Researcher: The target is a PqqD family protein from Nocardioides, possibly a single domain of it, and the binder is a nanobody.

The target sequence is: MSWETGVIQRQPGVVEAPFDEVLVVLNEDLDYLGLDEVGQRIWEILDEPRTLDAVVGTLLDEYDVERADCERDVTAFLDALAEHKLVARA

The starting nanobody is: QVQLVESGGGLVQAGDSLRLSCAASGRTSLLTAMGWFRQAPGKERERVASIDLLRVTIDYADSVKGRFTISRDNAKRTLYLQMNTLKPEDTAVYYCAATTLSGRRYWGQGTQVTVSS

Predicted structure:
């Protein structure tokens, strides 16, 4: 899925459940992912609809990482979230 | 880039406990799994304990179930292995491992655990 156009937003009805150091995010169908600290930060950024550039830009300000690496990793993460019906492109 | 550094190994008597630590640094990628592996002389590296971060599951090798406990401290970016009731057959170099979302695996340098009779 291409995330370079439009905005990324959480699916409605997603709930969060902490398990030790992992945050589990579940949709209405109980499809889910566990998120480590980096995933939790990206999920937190998406508390409002965001463009890919905005998500990547926020992470570049917070982490010592090259843009290309960050964009690749964020894109893979968004694909995983979408596969589990946790986010969508609007 | 993930860097893993193990510590806490040493020489102990059978029946003793040890706690291994693995500090993770330099990461910008989402981890999908973390775990401990061990390699005894002349043997292949084997999985001891692992945490699947995406499915939120923990798995142990049969030989360590009930004796070893894997855990994380996210605030310190540290993975632990609590090893109780150690046996001579637990003697090995213990390695920390982490897997990223792309499937790439990173290894620490290893820490020696030696259990004498």
């Amino acid at each position: 899925m291409s995330w370079e156009t439009g905005v990324i937003q959480r699916q409605p009805g997603v709930v969060e459940a902490p398990f030790d150091e992992v945050l589990v995010v579940l949709n209405e169908d109980l499809d889910y992912l566990g998120l480590d600290e980096v995933g939790q930060r990206i999920w937190e950024i998406l508390d409002e609809p965001r463009t890919l550039d905005a998500v990547v830009g926020t992470l570049l300000d917070e982490y010592d990482v090259e843009r290309a690496d960050c964009e690749r990793d964020v894109t893979a993460f968004l694909d995983a979230l979408a596969e589990h019906k946790l986010v969508a492109r609007a | 880039q993930v860097q893993l550094v193990e510590s806490g190994g040493g020489l102990v008597q059978a029946g003793d406990s040890l706690r291994l630590s693995c500090a993770a640094s330099g990461r910008t990628s989402l981890l999908t799994a973390m775990g401990w592996f061990r390699q005894a002389p002349g043997k292949e590296r084997e999985r001891v304990a692992s945490i699947d971060l995406l499915r939120v599951t923990i798995d142990y090798a049969d030989s360590v179930k009930g004796r070893f406990t894997i855990s994380r401290d996210n605030a310190k970016r540290t993975l632990y292995l609590q090893m109780n009731t150690l046996k001579p057959e637990d003697t090995a170099v213990y390695y920390c491992a982490a897997t990223t979302l792309s499937g790439r695996r990173y290894w620490g340098q290893g820490t020696q655990v030696t259990v004498s009779s």

Where does it sit?

Modeller: On a site spanning helices, strands and loops. Numbering is sequential along each chain, without an antibody scheme. Binder L30 in CDR1 and L101 in CDR3 lie against the target's helical F77, while CDR2 runs beside the target strand from Y32 to G34. All structures and binding effects here are computed, not measured.

Researcher: The first step pairs R55W with V56F in CDR2. What happens?

Modeller: Predicted affinity is much lower, and no reliable pose emerges. Binder R55 had a backbone hydrogen bond to target Y32, and V56 only grazed target V22, V24 and G34. Two aromatic rings may crowd this strand, but neither can be blamed alone.

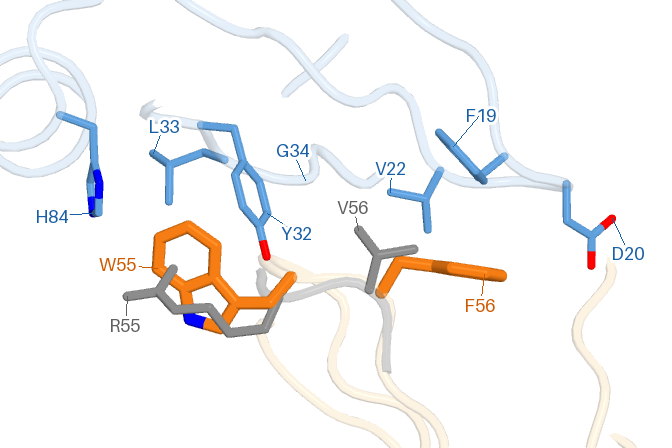
R55W and V56F are laid onto the earlier pose near target V22, Y32 and G34, with old side chains gray, new ones orange and target residues blue. The close-ups each come from a single predicted structure, whose polar contacts are dashed; the text counts only contacts that most of the models share.

Researcher: What about L101M in CDR3?

Modeller: Predicted affinity is higher, making this the current lead. Methionine keeps leucine's contacts with target A76 and F77 and also reaches target D73. Its longer, flexible chain probably follows the helix surface better.

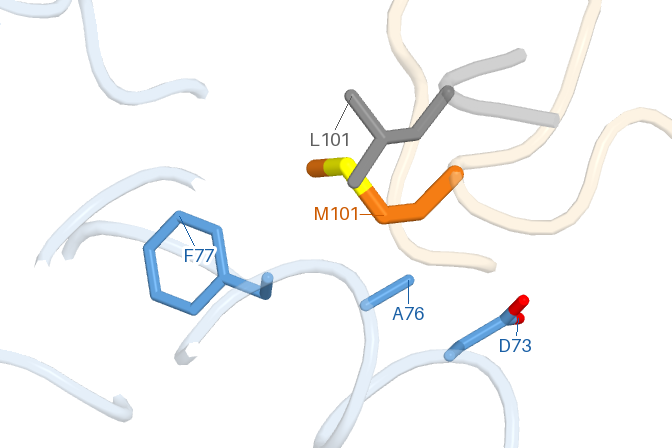
L101M is shown with target D73, A76 and F77.

Researcher: And S29L in CDR1?

Modeller: This also gives higher predicted affinity and is kept. Serine brushed target V38 and D73, and leucine only brushes V38, so direct contact explains little. Elsewhere, binder R55 gains a salt bridge to target D31 and closer contact with Y32, while binder L30 and L54 lose target V74 and L33, respectively.

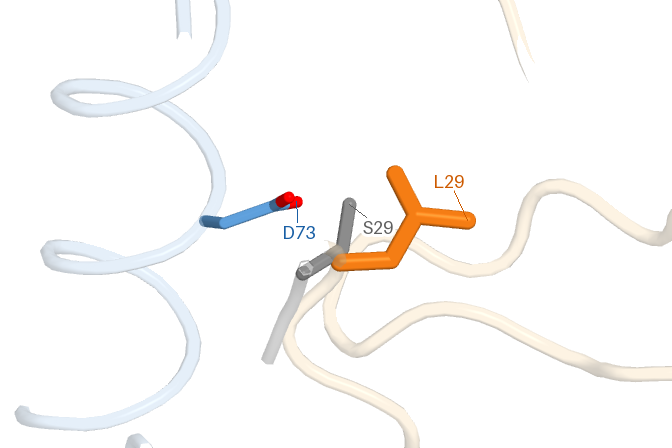
S29L appears beside target D73.

Researcher: How do L53V and V56L fare together?

Modeller: Predicted affinity is higher, and both enter the current lead. Binder V53 rests against target D36, which leucine hardly reached, and L56 trades target F19 for V22 and G34. The pair may fit the strands more snugly, enough to offset R55 losing its recent gains.

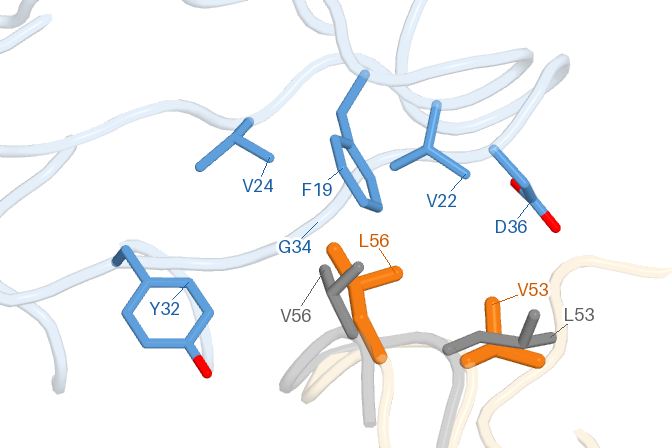
L53V and V56L are drawn with target F19, V22, G34 and D36.

Researcher: What does L30E do in CDR1?

Modeller: It leaves predicted affinity much lower, with no dependable pose. Leucine nestled among target V38, I42, D73 and F77. Burying a carboxylate in that mostly hydrophobic patch, beside an aspartate, is probably costly.

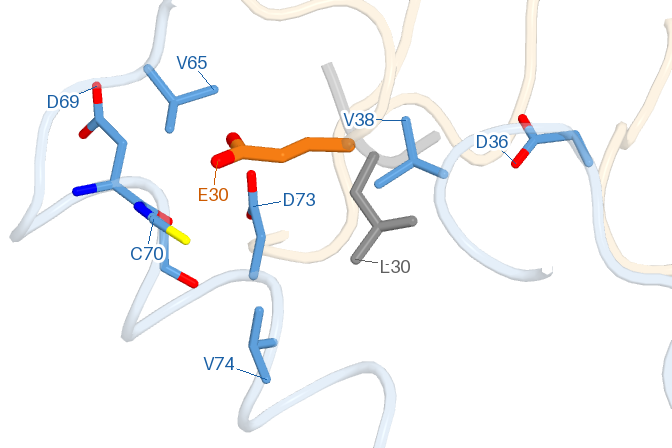
L30E is laid onto the earlier pose near target V38, D73 and V74.

Researcher: Next come T32H and A33S, also in CDR1.

Modeller: Predicted affinity is higher, so the pair joins the current lead. Neither position touches the target consistently, before or after, but binder L54 gains contact with target F77. A change in loop shape is possible, though the contacts don't establish it.

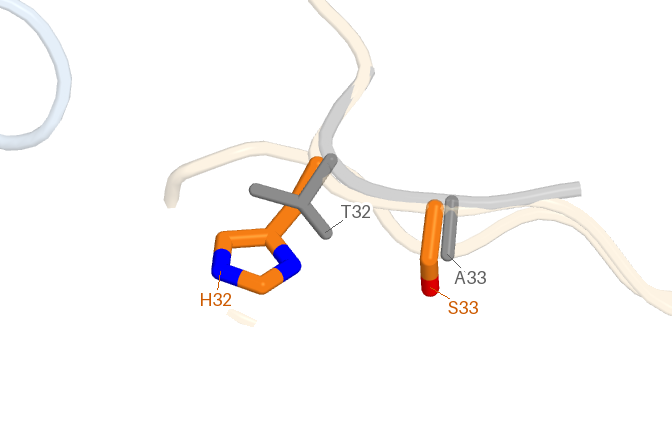
T32H and A33S are shown with no target residue close enough to draw.

Researcher: What follows from V53E?

Modeller: Much lower predicted affinity. Valine leaned on target D36, whereas glutamate only skims G34, plausibly repelled by the aspartate. Binder R27 also loses its salt bridge to target D64, and binder T28 leaves Y63, so the disturbance extends to CDR1.

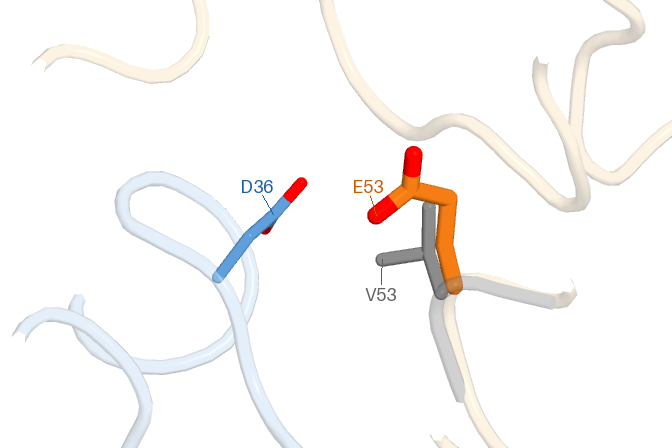
V53E is shown beside target D36.

Researcher: And V53S combined with L56I?

Modeller: Again predicted affinity is much lower. Serine makes only glancing contact with target D36, while isoleucine keeps target V22 and G34 and adds F19. The same R27 and T28 contacts disappear. Losing valine's packing is a plausible cause, but the substitutions aren't separated.

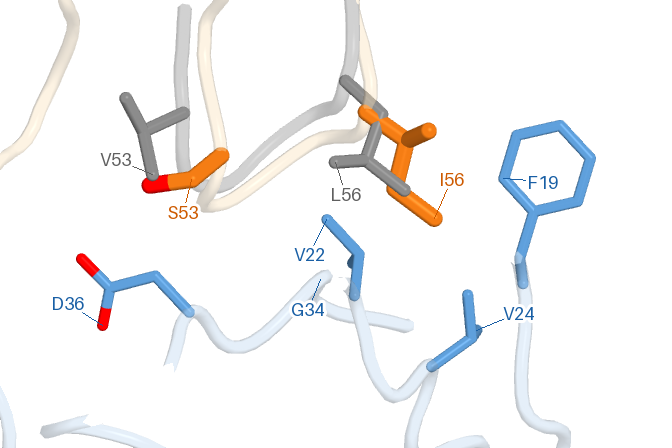
V53S and L56I appear with target F19, V22, G34 and D36.

Researcher: How does L30W compare with the current lead?

Modeller: Its predicted affinity is much lower. Leucine touched target V38, I42, D73, V74 and F77, and tryptophan retains only V38. The ring seems too large to enter the patch. Taken with glutamate, this suggests that size matters here alongside hydrophobicity.

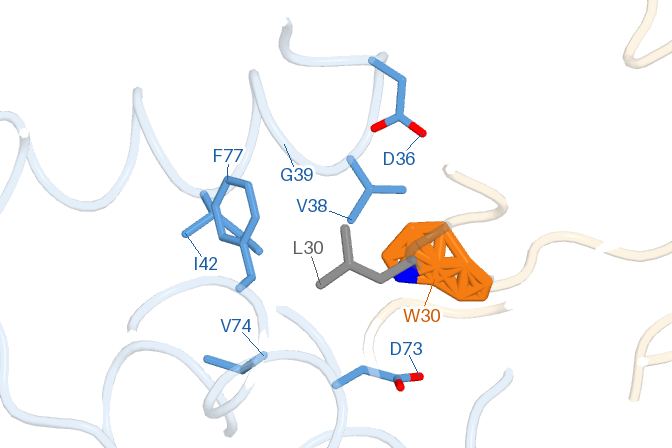
L30W is drawn with target V38, I42, D73, V74 and F77.

Researcher: What about V53T with T100S in CDR3?

Modeller: The pair has much lower predicted affinity. Binder T53 loses valine's contact with target D36, and S100 loses threonine's hydrogen bond to target D73. The binder's framework R72 also loses its salt bridge to D36. This step alone can't divide the cost between the substitutions.

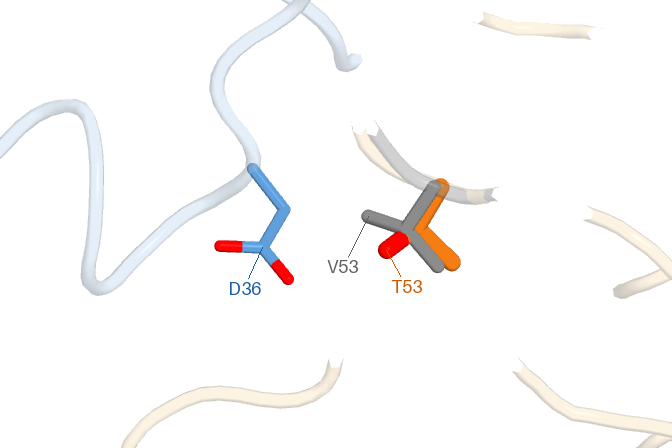
V53T is pictured next to target D36.

Researcher: Back in CDR1, what does R27M give?

Modeller: Predicted affinity is lower. Arginine lay along target D64 and E66, forming a salt bridge with D64, and methionine contacts Y63 instead. A long nonpolar chain may suit this acidic loop less well.

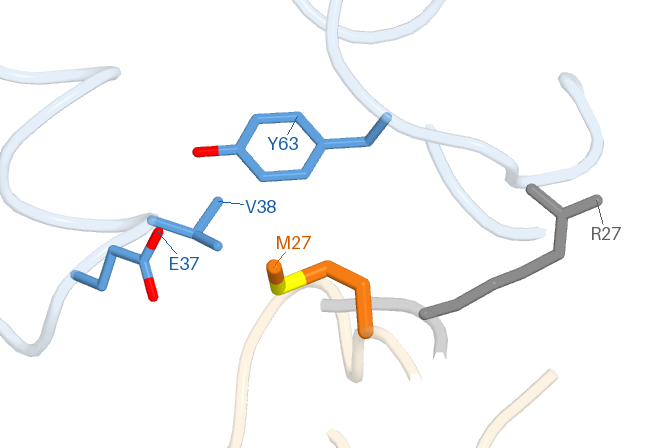
R27M is shown near target E37, V38 and Y63, with the old binder laid onto the new pose.

Researcher: And R55I in CDR2?

Modeller: That yields lower predicted affinity too. In the current lead, arginine again forms a salt bridge with target D31, lies against Y32 and hydrogen bonds to its backbone. Isoleucine keeps only the bond from its own backbone to Y32, so arginine's reach and charge probably help.

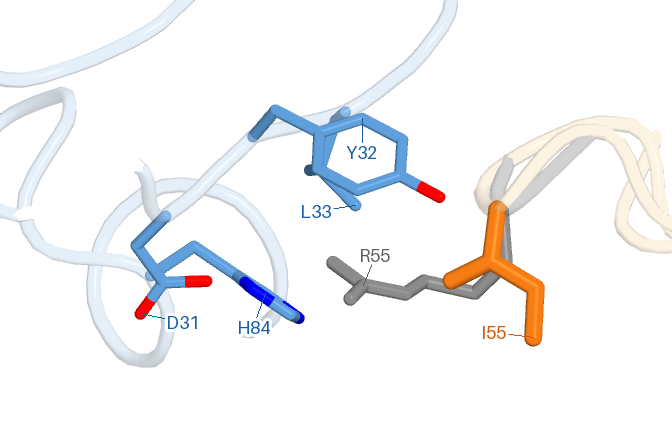
R55I appears with target D31, Y32 and L33.

Researcher: What happens with R27A?

Modeller: Predicted affinity is about the same, and the current lead stays. Alanine gives up the salt bridge and just grazes target D64 and V65. Binder T28 gains target V38, while V53 loses D36. The bridge therefore looks dispensable, and its loss alone can't explain methionine's result.

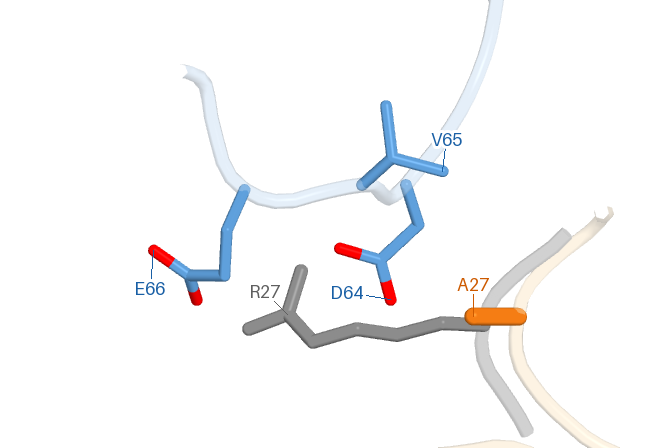
R27A is drawn beside target D64, V65 and E66.

Researcher: And R27N together with R55I?

Modeller: Predicted affinity comes out lower. Asparagine replaces the salt bridge with a hydrogen bond to target D64's backbone, and isoleucine again loses the side-chain contacts with target D31 and Y32. Since R55I alone has a similar predicted cost, asparagine shows no clear effect.

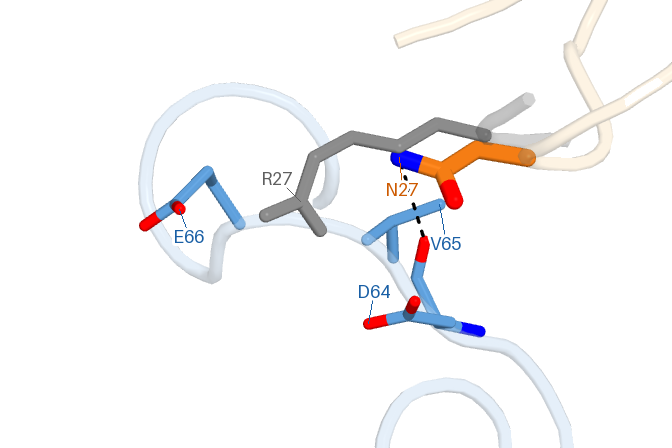
R27N is shown with target D64, V65 and E66.

Researcher: How about R55W with L56V?

Modeller: Here predicted affinity is much lower. Tryptophan lies against target Y32 and L33 and makes a backbone hydrogen bond with G34, but loses the D31 salt bridge. Valine keeps target V22 and exchanges G34 for D36. Binder L30 also loses target V74. Both designs containing W55 fare poorly, though each also changes position 56.

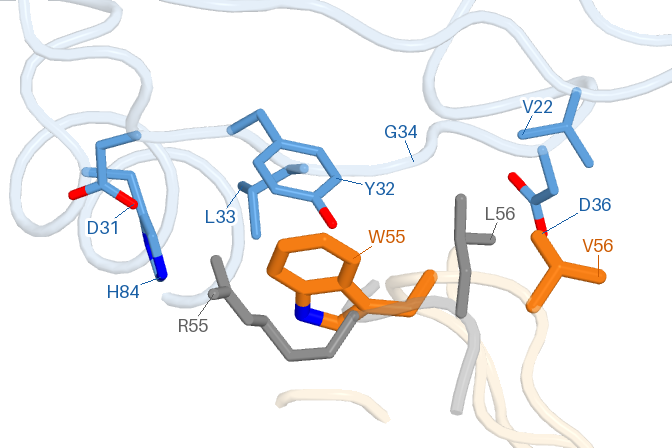
R55W and L56V appear with target V22, D31, Y32, L33, G34 and D36.

Researcher: What does V53T do by itself?

Modeller: Predicted affinity is lower. Threonine has nearly valine's shape, yet it leaves target D36 and only brushes G34, and binder R27 loses its salt bridge. Swapping a methyl for a hydroxyl apparently weakens the packing. The drop is smaller than with T100S included, suggesting that binder T100 contributes too.

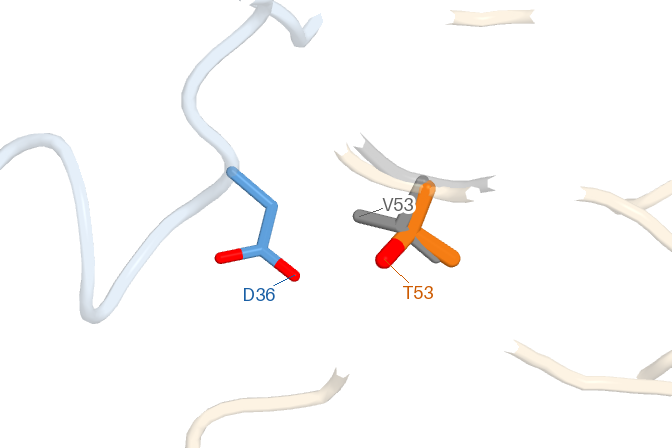
V53T alone is shown near target D36.

Researcher: Which design is best overall?

Modeller: The one carrying S29L, T32H, A33S, L53V, V56L and L101M. Its modelled interface is confident, and its predicted affinity is much higher than the start's.

Its sequence is: QVQLVESGGGLVQAGDSLRLSCAASGRTLLLHSMGWFRQAPGKERERVASIDVLRLTIDYADSVKGRFTISRDNAKRTLYLQMNTLKPEDTAVYYCAATTMSGRRYWGQGTQVTVSS

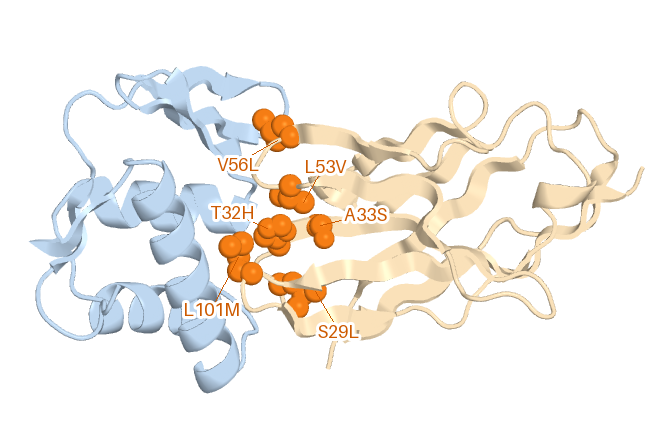
The whole final complex shows the target in pale blue, the binder in pale orange and the side chains that differ from the start as orange spheres.

Researcher: So what does this target want from a binder?

Modeller: The predictions favor moderately sized hydrophobic side chains on its helices: binder L30 among target V38, I42, V74 and F77, and M101 against A76 and F77. Along its strands, they favor compact, nonpolar V53 paired with L56, L54 bonding through its backbone to target G34, and R55 reaching target D31 and Y32.

Polar groups meet the target's acidic residues, with binder T100, S102 and R104 engaging target D73 and binder R72 engaging D36, although only T100 among these was varied. Binder position 27 tolerates alanine despite its salt bridge. The predictions argue against glutamate or tryptophan at binder position 30, polar or acidic side chains at 53, methionine at 27, and hydrophobic replacements for R55.